Interviewer: The target is 8-oxo-dGTP diphosphatase from Acidobacteriaceae, and the binder is an antibody Fv. Where do they meet?

Designer: On a patch of helices, strands and loops rich in charged side chains. All structures and binding effects here are computed, not measured.

Interviewer: The target's sequence is: MAKTHAPGPALRFVAAALIVRDKEVLIGQRRADQAMASLWEFPGGKIEPGESAQEALARELTEELGIQAEVGPAVTRIRHHYRHGGAVDLQFFAVRAFAGEINNQIYQQVRWVRLEDLPGYDFLAADRGLIRDLAAGKYL

The starting Fv is: VH: QVQLVQSGAEVKKPGASVKVSCETSGYTDTDRLVSWVRQAPGHGLEWMGWILFDEDYTNYAQKLQGRVTMTTDTSTSTAYMELRSLRSDDTAVYYCARKIPGAPPLAYWGQGTLVTVSS VL: DIQMTQSPSSVSASVGDRVTITCRASQGINNDVAWFQHKPGKAPKLLIYAASNLQSGVPSRFSGSGSGTDFTLTISSLQPEDFATYYCQQYRRSPGTFGQGTRLEIK

The predicted pose of the binder on its target:
Amino acid sequence: MAKTHAPGPALRFVAAALIVRDKEVLIGQRRADQAMASLWEFPGGKIEPGESAQEALARELTEELGIQAEVGPAVTRIRHHYRHGGAVDLQFFAVRAFAGEINNQIYQQVRWVRLEDLPGYDFLAADRGLIRDLAAGKYL
Amino acid sequence: QVQLVQSGAEVKKPGASVKVSCETSGYTDTDRLVSWVRQAPGHGLEWMGWILFDEDYTNYAQKLQGRVTMTTDTSTSTAYMELRSLRSDDTAVYYCARKIPGAPPLAYWGQGTLVTVSS
Amino acid sequence: DIQMTQSPSSVSASVGDRVTITCRASQGINNDVAWFQHKPGKAPKLLIYAASNLQSGVPSRFSGSGSGTDFTLTISSLQPEDFATYYCQQYRRSPGTFGQGTRLEIK
């Protein structure tokens, strides 16, 4: 007996932050021992049942980076379908202010990067179009 | 196993154009950046710009704006750098290069293409 | 643009010597420095990235250090194949500028 169906796209809802300082954004490098190892992403995480996207993002930024973020307006929303099944619905929010100091709890490293320099980093496939748009001066 | 193979040496007159090719292997959806660097005789390495494969997005050195065009042909996995309105100080060895996975430093380089501009 | 200033412009040394080359950035670049070896007729070869990380396949006699604005490449025991020109490059911000180079001559 085998599980013979590929699930239809398992859609995950994710909130992520464009944390902005002096025309730079904060990016994080995924750990070498996790899926999509060593690729770069924007901080954030899964929206849990009962949370708004903003609530989820604020929680995730506290857990991952130790900051209390002022979650700004939605910047854009991306739906990405992975080649091997599954999908993600990504909502990106501007974060222009936060209390506390960045204290990285989950990434190999974090970096402040000018928008125009983002294409030099290997981002998750879902972020590809956003990186191009940010480097071109859109959204921020 | 990243390989970059460049077109052969060229001799040009001032005012002409040159287009250097760089055939590469191993690019992916997340590793698509090709950089161009040159070295004039008696000078150091000079960054010229970069291009993303499968997109028309480029970033050029300010001093070369208006004279340089970088393109790609995904069907042949080839990046191109064209420099127009050549001057004698454009005589140089031109390199294409690819970064290490996960970070910007240029780890993989083509063999270089000598372009000589002489009157 | 961020300028990278290397020192010395050239150095002459014997096999077995310890050689130190420095690079100074015109503004803070964290550890976003790479070091390259370049021999005539050959492509540049990446030695060090992130100021101190040794690239795969590079002999352990090469090392790097520094952060902020001041960076150093060290060859602990010079070998005959090490004569070359050495460049630092910052990759913190576009354009990714190179230092002017340090020519290492082996006696």

Numbering runs sequentially along each chain. Antibody residues are marked HC (heavy chain) or LC (light chain), and unmarked ones are the target's. What does HC G102M do in CDR-H3?

Designer: Predicted binding is improved, and this variant becomes the incumbent, the design to beat. HC Gly102 makes backbone hydrogen bonds to Trp40 and Asp122. Methionine keeps both and adds packing against Ser38, Leu39 and Asp122, which plausibly explains the gain. HC Tyr57 also picks up contact with Arg132.

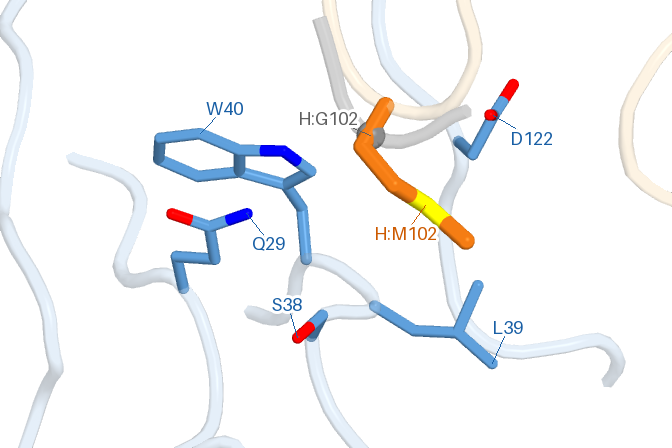
HC G102M near Ser38, Leu39, Trp40 and Asp122, with the old side chain gray, the new one orange and target residues blue. Here and below, any dashes link polar atoms that lie close in one sampled model; the discussion ignores those that don't recur across predictions.

Interviewer: What about HC D29Y with LC S94Y?

Designer: Predicted binding is sharply reduced, with no reliable pose. In the incumbent, HC Asp29 in CDR-H1 forms a salt bridge with Arg128, and LC Ser94 in CDR-L3 hydrogen-bonds to Asp117. Tyrosine removes the charge from one and may crowd the other.

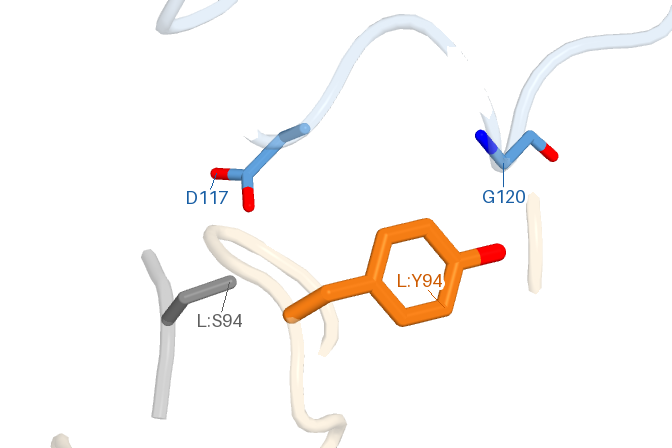
LC S94Y beside Asp117 and Gly120.

Interviewer: And HC D31G, R32N and L33Q, all in CDR-H1?

Designer: Together they leave predicted binding greatly reduced and the pose uncertain. Beforehand, HC Asp31 grazes Asp122, HC Arg32 sits near the similarly charged Arg128, and HC Leu33 rests on Pro119. Losing that nonpolar contact may outweigh any relief from repulsion.

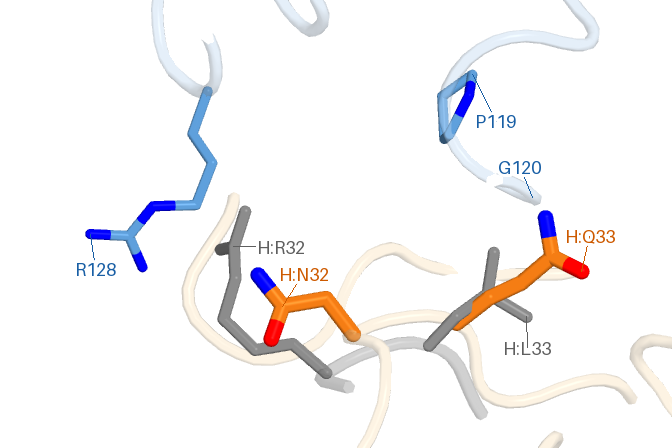
HC L33Q and R32N, overlaid on the earlier pose, with Pro119, Gly120 and Arg128.

Interviewer: Suppose the only mutation is HC L33A.

Designer: Predicted binding is greatly reduced, and the model cannot place the antibody confidently. Alanine is probably too short to cover Pro119 as leucine does, or to support the surrounding loop.

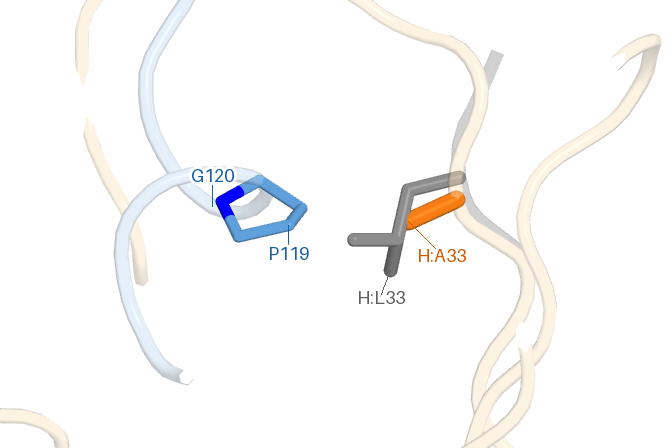
HC L33A, overlaid on the earlier pose, near Pro119 and Gly120.

Interviewer: How do HC D29N, D31T and P101D fare?

Designer: They give much reduced predicted binding and no dependable pose. HC Asp29 gives up the charge that pairs with Arg128. HC Asp31 and HC Pro101 only brush Asp122, but an aspartate replacing the proline could repel it.

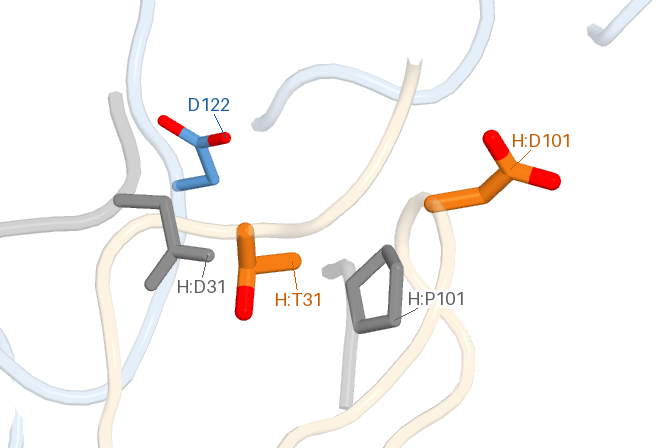
HC P101D and D31T around Asp122.

Interviewer: Take HC T30E and P101L with LC S94T.

Designer: Predicted binding is improved, so all three carry forward. HC Leu101 packs against Asp122, which proline only skimmed. LC Thr94 keeps serine's hydrogen bonds to Asp117 and adds a backbone one to Arg114. These gains may offset the losses: HC Glu30 drops threonine's contact with Leu39, and gone too are the HC Asp29 salt bridge, HC Leu33's packing on Pro119 and HC Met102's bond to Trp40.

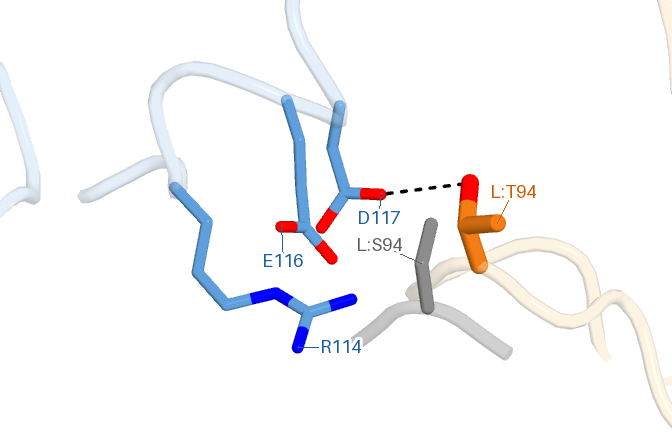
LC S94T with Arg114, Glu116 and Asp117.

Interviewer: What happens with HC W50M and M102G?

Designer: The pair yields improved predicted binding and becomes the incumbent. In CDR-H2, HC Trp50 lies against Pro119, whereas methionine hardly reaches it. Restoring HC Gly102 sheds packing on Ser38 and Asp122 but keeps the backbone bond to Asp122. The contacts don't explain this gain.

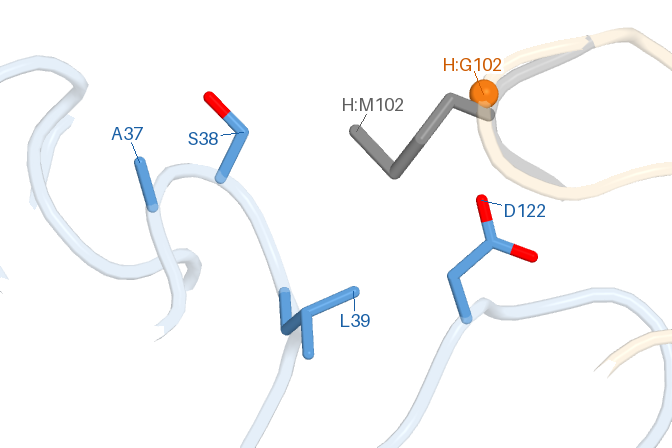
HC M102G near Ala37, Ser38, Leu39 and Asp122.

Interviewer: And LC T94A?

Designer: Predicted binding is strongly reduced, and no trustworthy pose emerges. Threonine bonds to Arg114 through its backbone and to Asp117 through both backbone and side chain. Alanine lacks the hydroxyl that serine and threonine share, suggesting that this group anchors the loop.

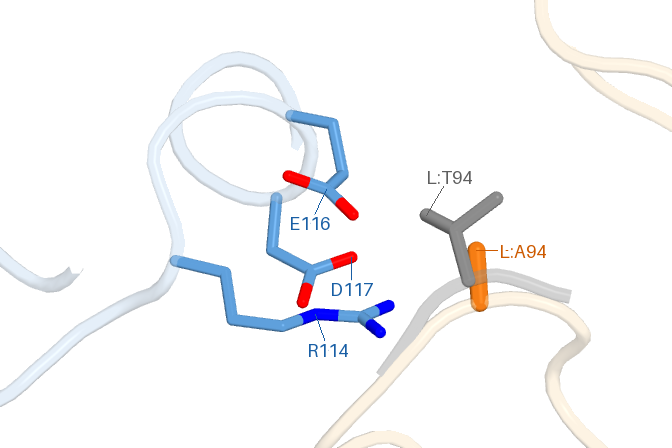
LC T94A beside Arg114, Glu116 and Asp117.

Interviewer: What of HC M50N with L52S?

Designer: That variant has far reduced predicted binding and an unresolved pose. HC Met50 contributes little direct contact, but HC Leu52 lies against Pro119 and Arg132. Smaller polar residues would likely cover the proline ring and arginine's hydrocarbon stem poorly.

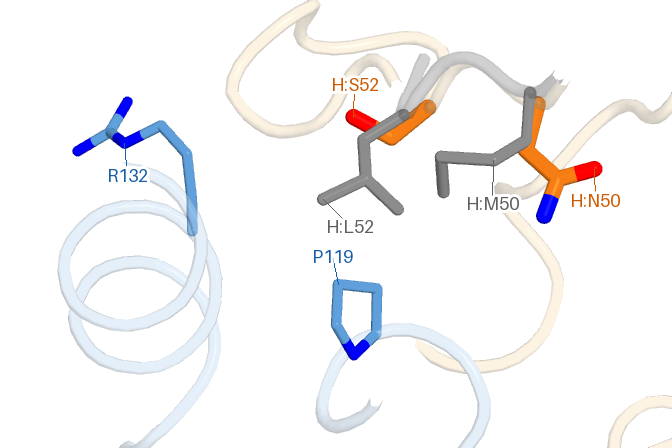
HC L52S and M50N, overlaid on the earlier pose, with Pro119 and Arg132.

Interviewer: How about HC E55D with LC N53T?

Designer: Predicted binding is markedly reduced, without a convincing pose. HC Glu55 both packs against Arg132 and forms a salt bridge with it, while LC Asn53 in CDR-L2 has no stable contact. Aspartate keeps the charge but may fall short, though the LC mutation could also matter.

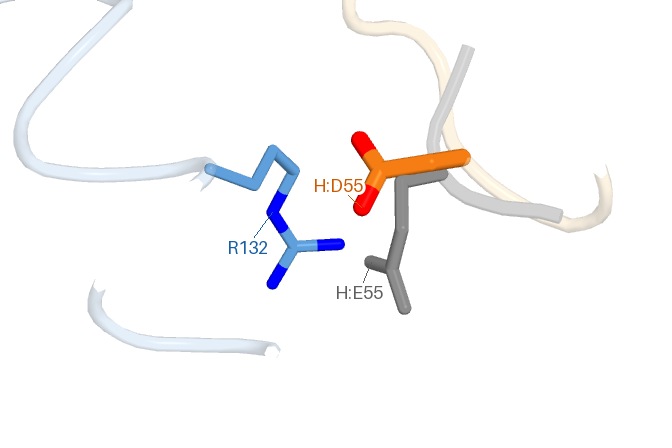
HC E55D, overlaid on the earlier pose, near Arg132.

Interviewer: And HC L101Y with LC T94R?

Designer: Here predicted binding is heavily reduced and the placement is doubtful. Both enlarge interface residues, HC Leu101 against Asp122 and LC Thr94 against Asp117. Arginine could in principle pair with Asp117, but it removes the hydroxyl, may not fit, and brings positive charge near Arg114.

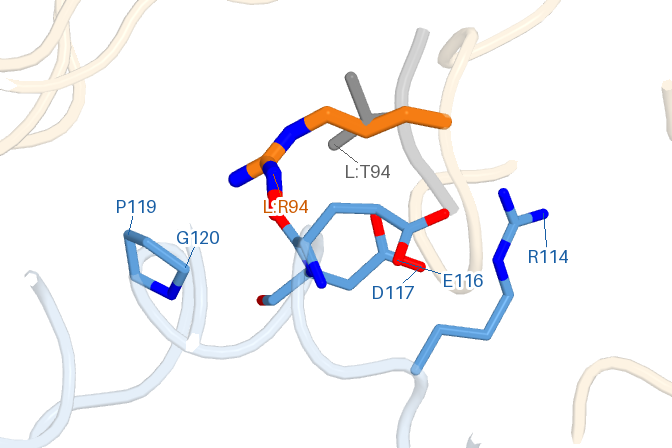
LC T94R among Arg114, Glu116, Asp117, Pro119 and Gly120.

Interviewer: What follows from HC Y57E with LC N30L?

Designer: A large reduction in predicted binding. HC Tyr57 in CDR-H2 covers Pro119, Ala135 and Ala136, while glutamate contacts Arg132 and Ala135, probably a poorer match for that nonpolar patch. In CDR-L1, LC Asn30 packs against Arg111, but leucine finds no lasting contact.

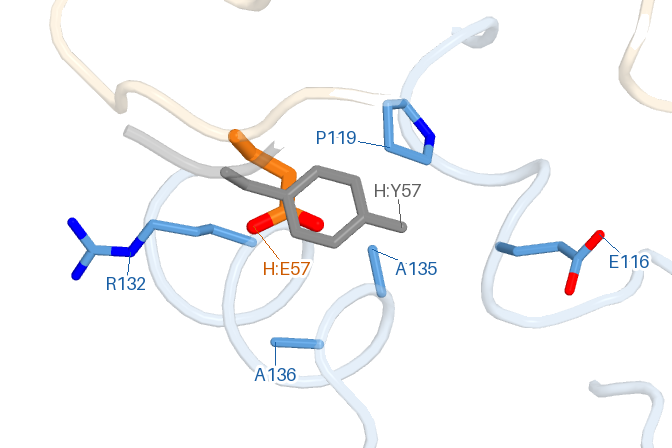
HC Y57E with Glu116, Pro119, Arg132, Ala135 and Ala136.

Interviewer: Consider HC R32K, L33I and Y57G.

Designer: Predicted binding is severely reduced, and the pose is unreliable. In the incumbent, HC Arg32 leans on Arg128 and HC Leu33 lightly touches Pro119 and Gly120. Those swaps are conservative, but glycine deletes HC Tyr57's whole ring, making it the likeliest, though unproven, cause.

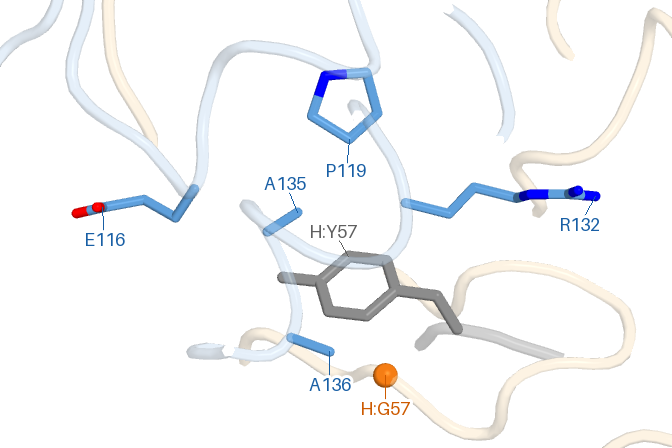
HC Y57G near Pro119, Arg132, Ala135 and Ala136.

Interviewer: What about HC A103T with LC R92K?

Designer: They leave predicted binding much reduced. HC Thr103 skims Asp122, just as alanine does. LC Arg92 hydrogen-bonds to Trp112's backbone despite nearby Arg111, and lysine loses that bond, perhaps because it lacks arginine's broad hydrogen-bonding tip. HC Leu52 and HC Glu55 also lose their packing, which new contacts with Leu39 and Gln29 apparently cannot offset.

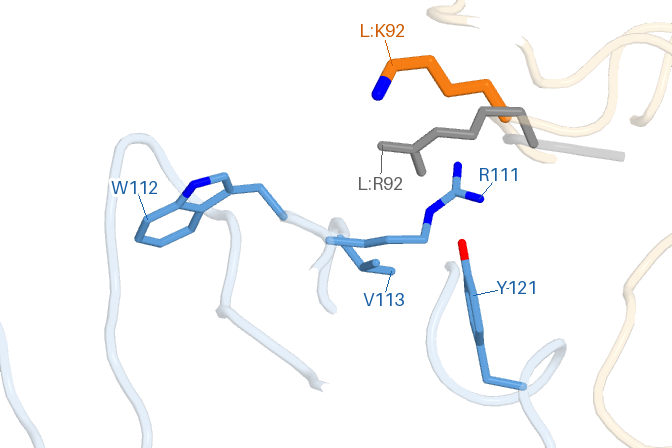
LC R92K beside Arg111, Trp112, Val113 and Tyr121.

Interviewer: And HC D54G with LC N30I?

Designer: Predicted binding is improved, and both are kept. HC Asp54 has no steady contact by now, nor does glycine. LC Ile30 packs against Arg111 as asparagine does, while HC Tyr57 loses Pro119. Isoleucine may suit arginine's stem, but leucine made no steady contact there, so hydrophobicity alone is no explanation.

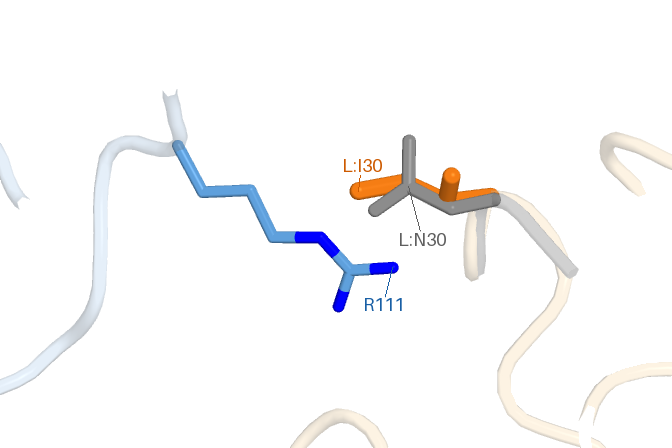
LC N30I against Arg111.

Interviewer: Which design is best overall?

Designer: That one, with predicted binding far improved over the start and a confidently modelled interface, in which HC Glu30 now forms a salt bridge with Arg128. It carries HC T30E, W50M, D54G and P101L, plus LC N30I and S94T.

Its sequence is: VH: QVQLVQSGAEVKKPGASVKVSCETSGYTDEDRLVSWVRQAPGHGLEWMGMILFGEDYTNYAQKLQGRVTMTTDTSTSTAYMELRSLRSDDTAVYYCARKILGAPPLAYWGQGTLVTVSS VL: DIQMTQSPSSVSASVGDRVTITCRASQGIINDVAWFQHKPGKAPKLLIYAASNLQSGVPSRFSGSGSGTDFTLTISSLQPEDFATYYCQQYRRTPGTFGQGTRLEIK

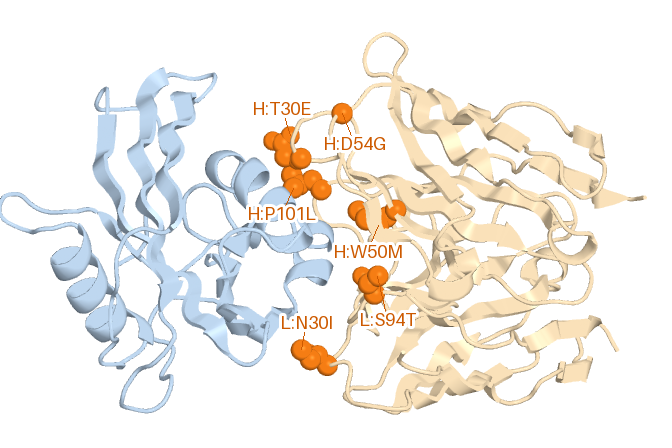
The final complex, target pale blue and binder pale orange, with side chains that differ from the start as orange spheres.

Interviewer: So what does this target want?

Designer: The predictions favor complementary charges: HC Glu30 at Arg128, HC Glu55 at Arg132, HC Lys99 at Asp122, LC Asp32 at Arg111 and LC Arg93 at Glu24. They favor packing from HC Leu52 on Pro119, HC Tyr57 on Ala135 and Ala136, HC Leu101 on Asp122 and LC Ile30 on Arg111. Hydrogen bonds come from HC Gly102's backbone to Asp122, LC Arg92 to Trp112, and a small hydroxyl-bearing residue at LC 94 to Asp117.

Single mutations argue most clearly against removing that hydroxyl or trimming HC Leu33. Combined ones suggest avoiding bulk at LC 94, small or polar replacements for HC Leu52 and HC Tyr57, and even charge-preserving swaps at HC Glu55 and LC Arg92.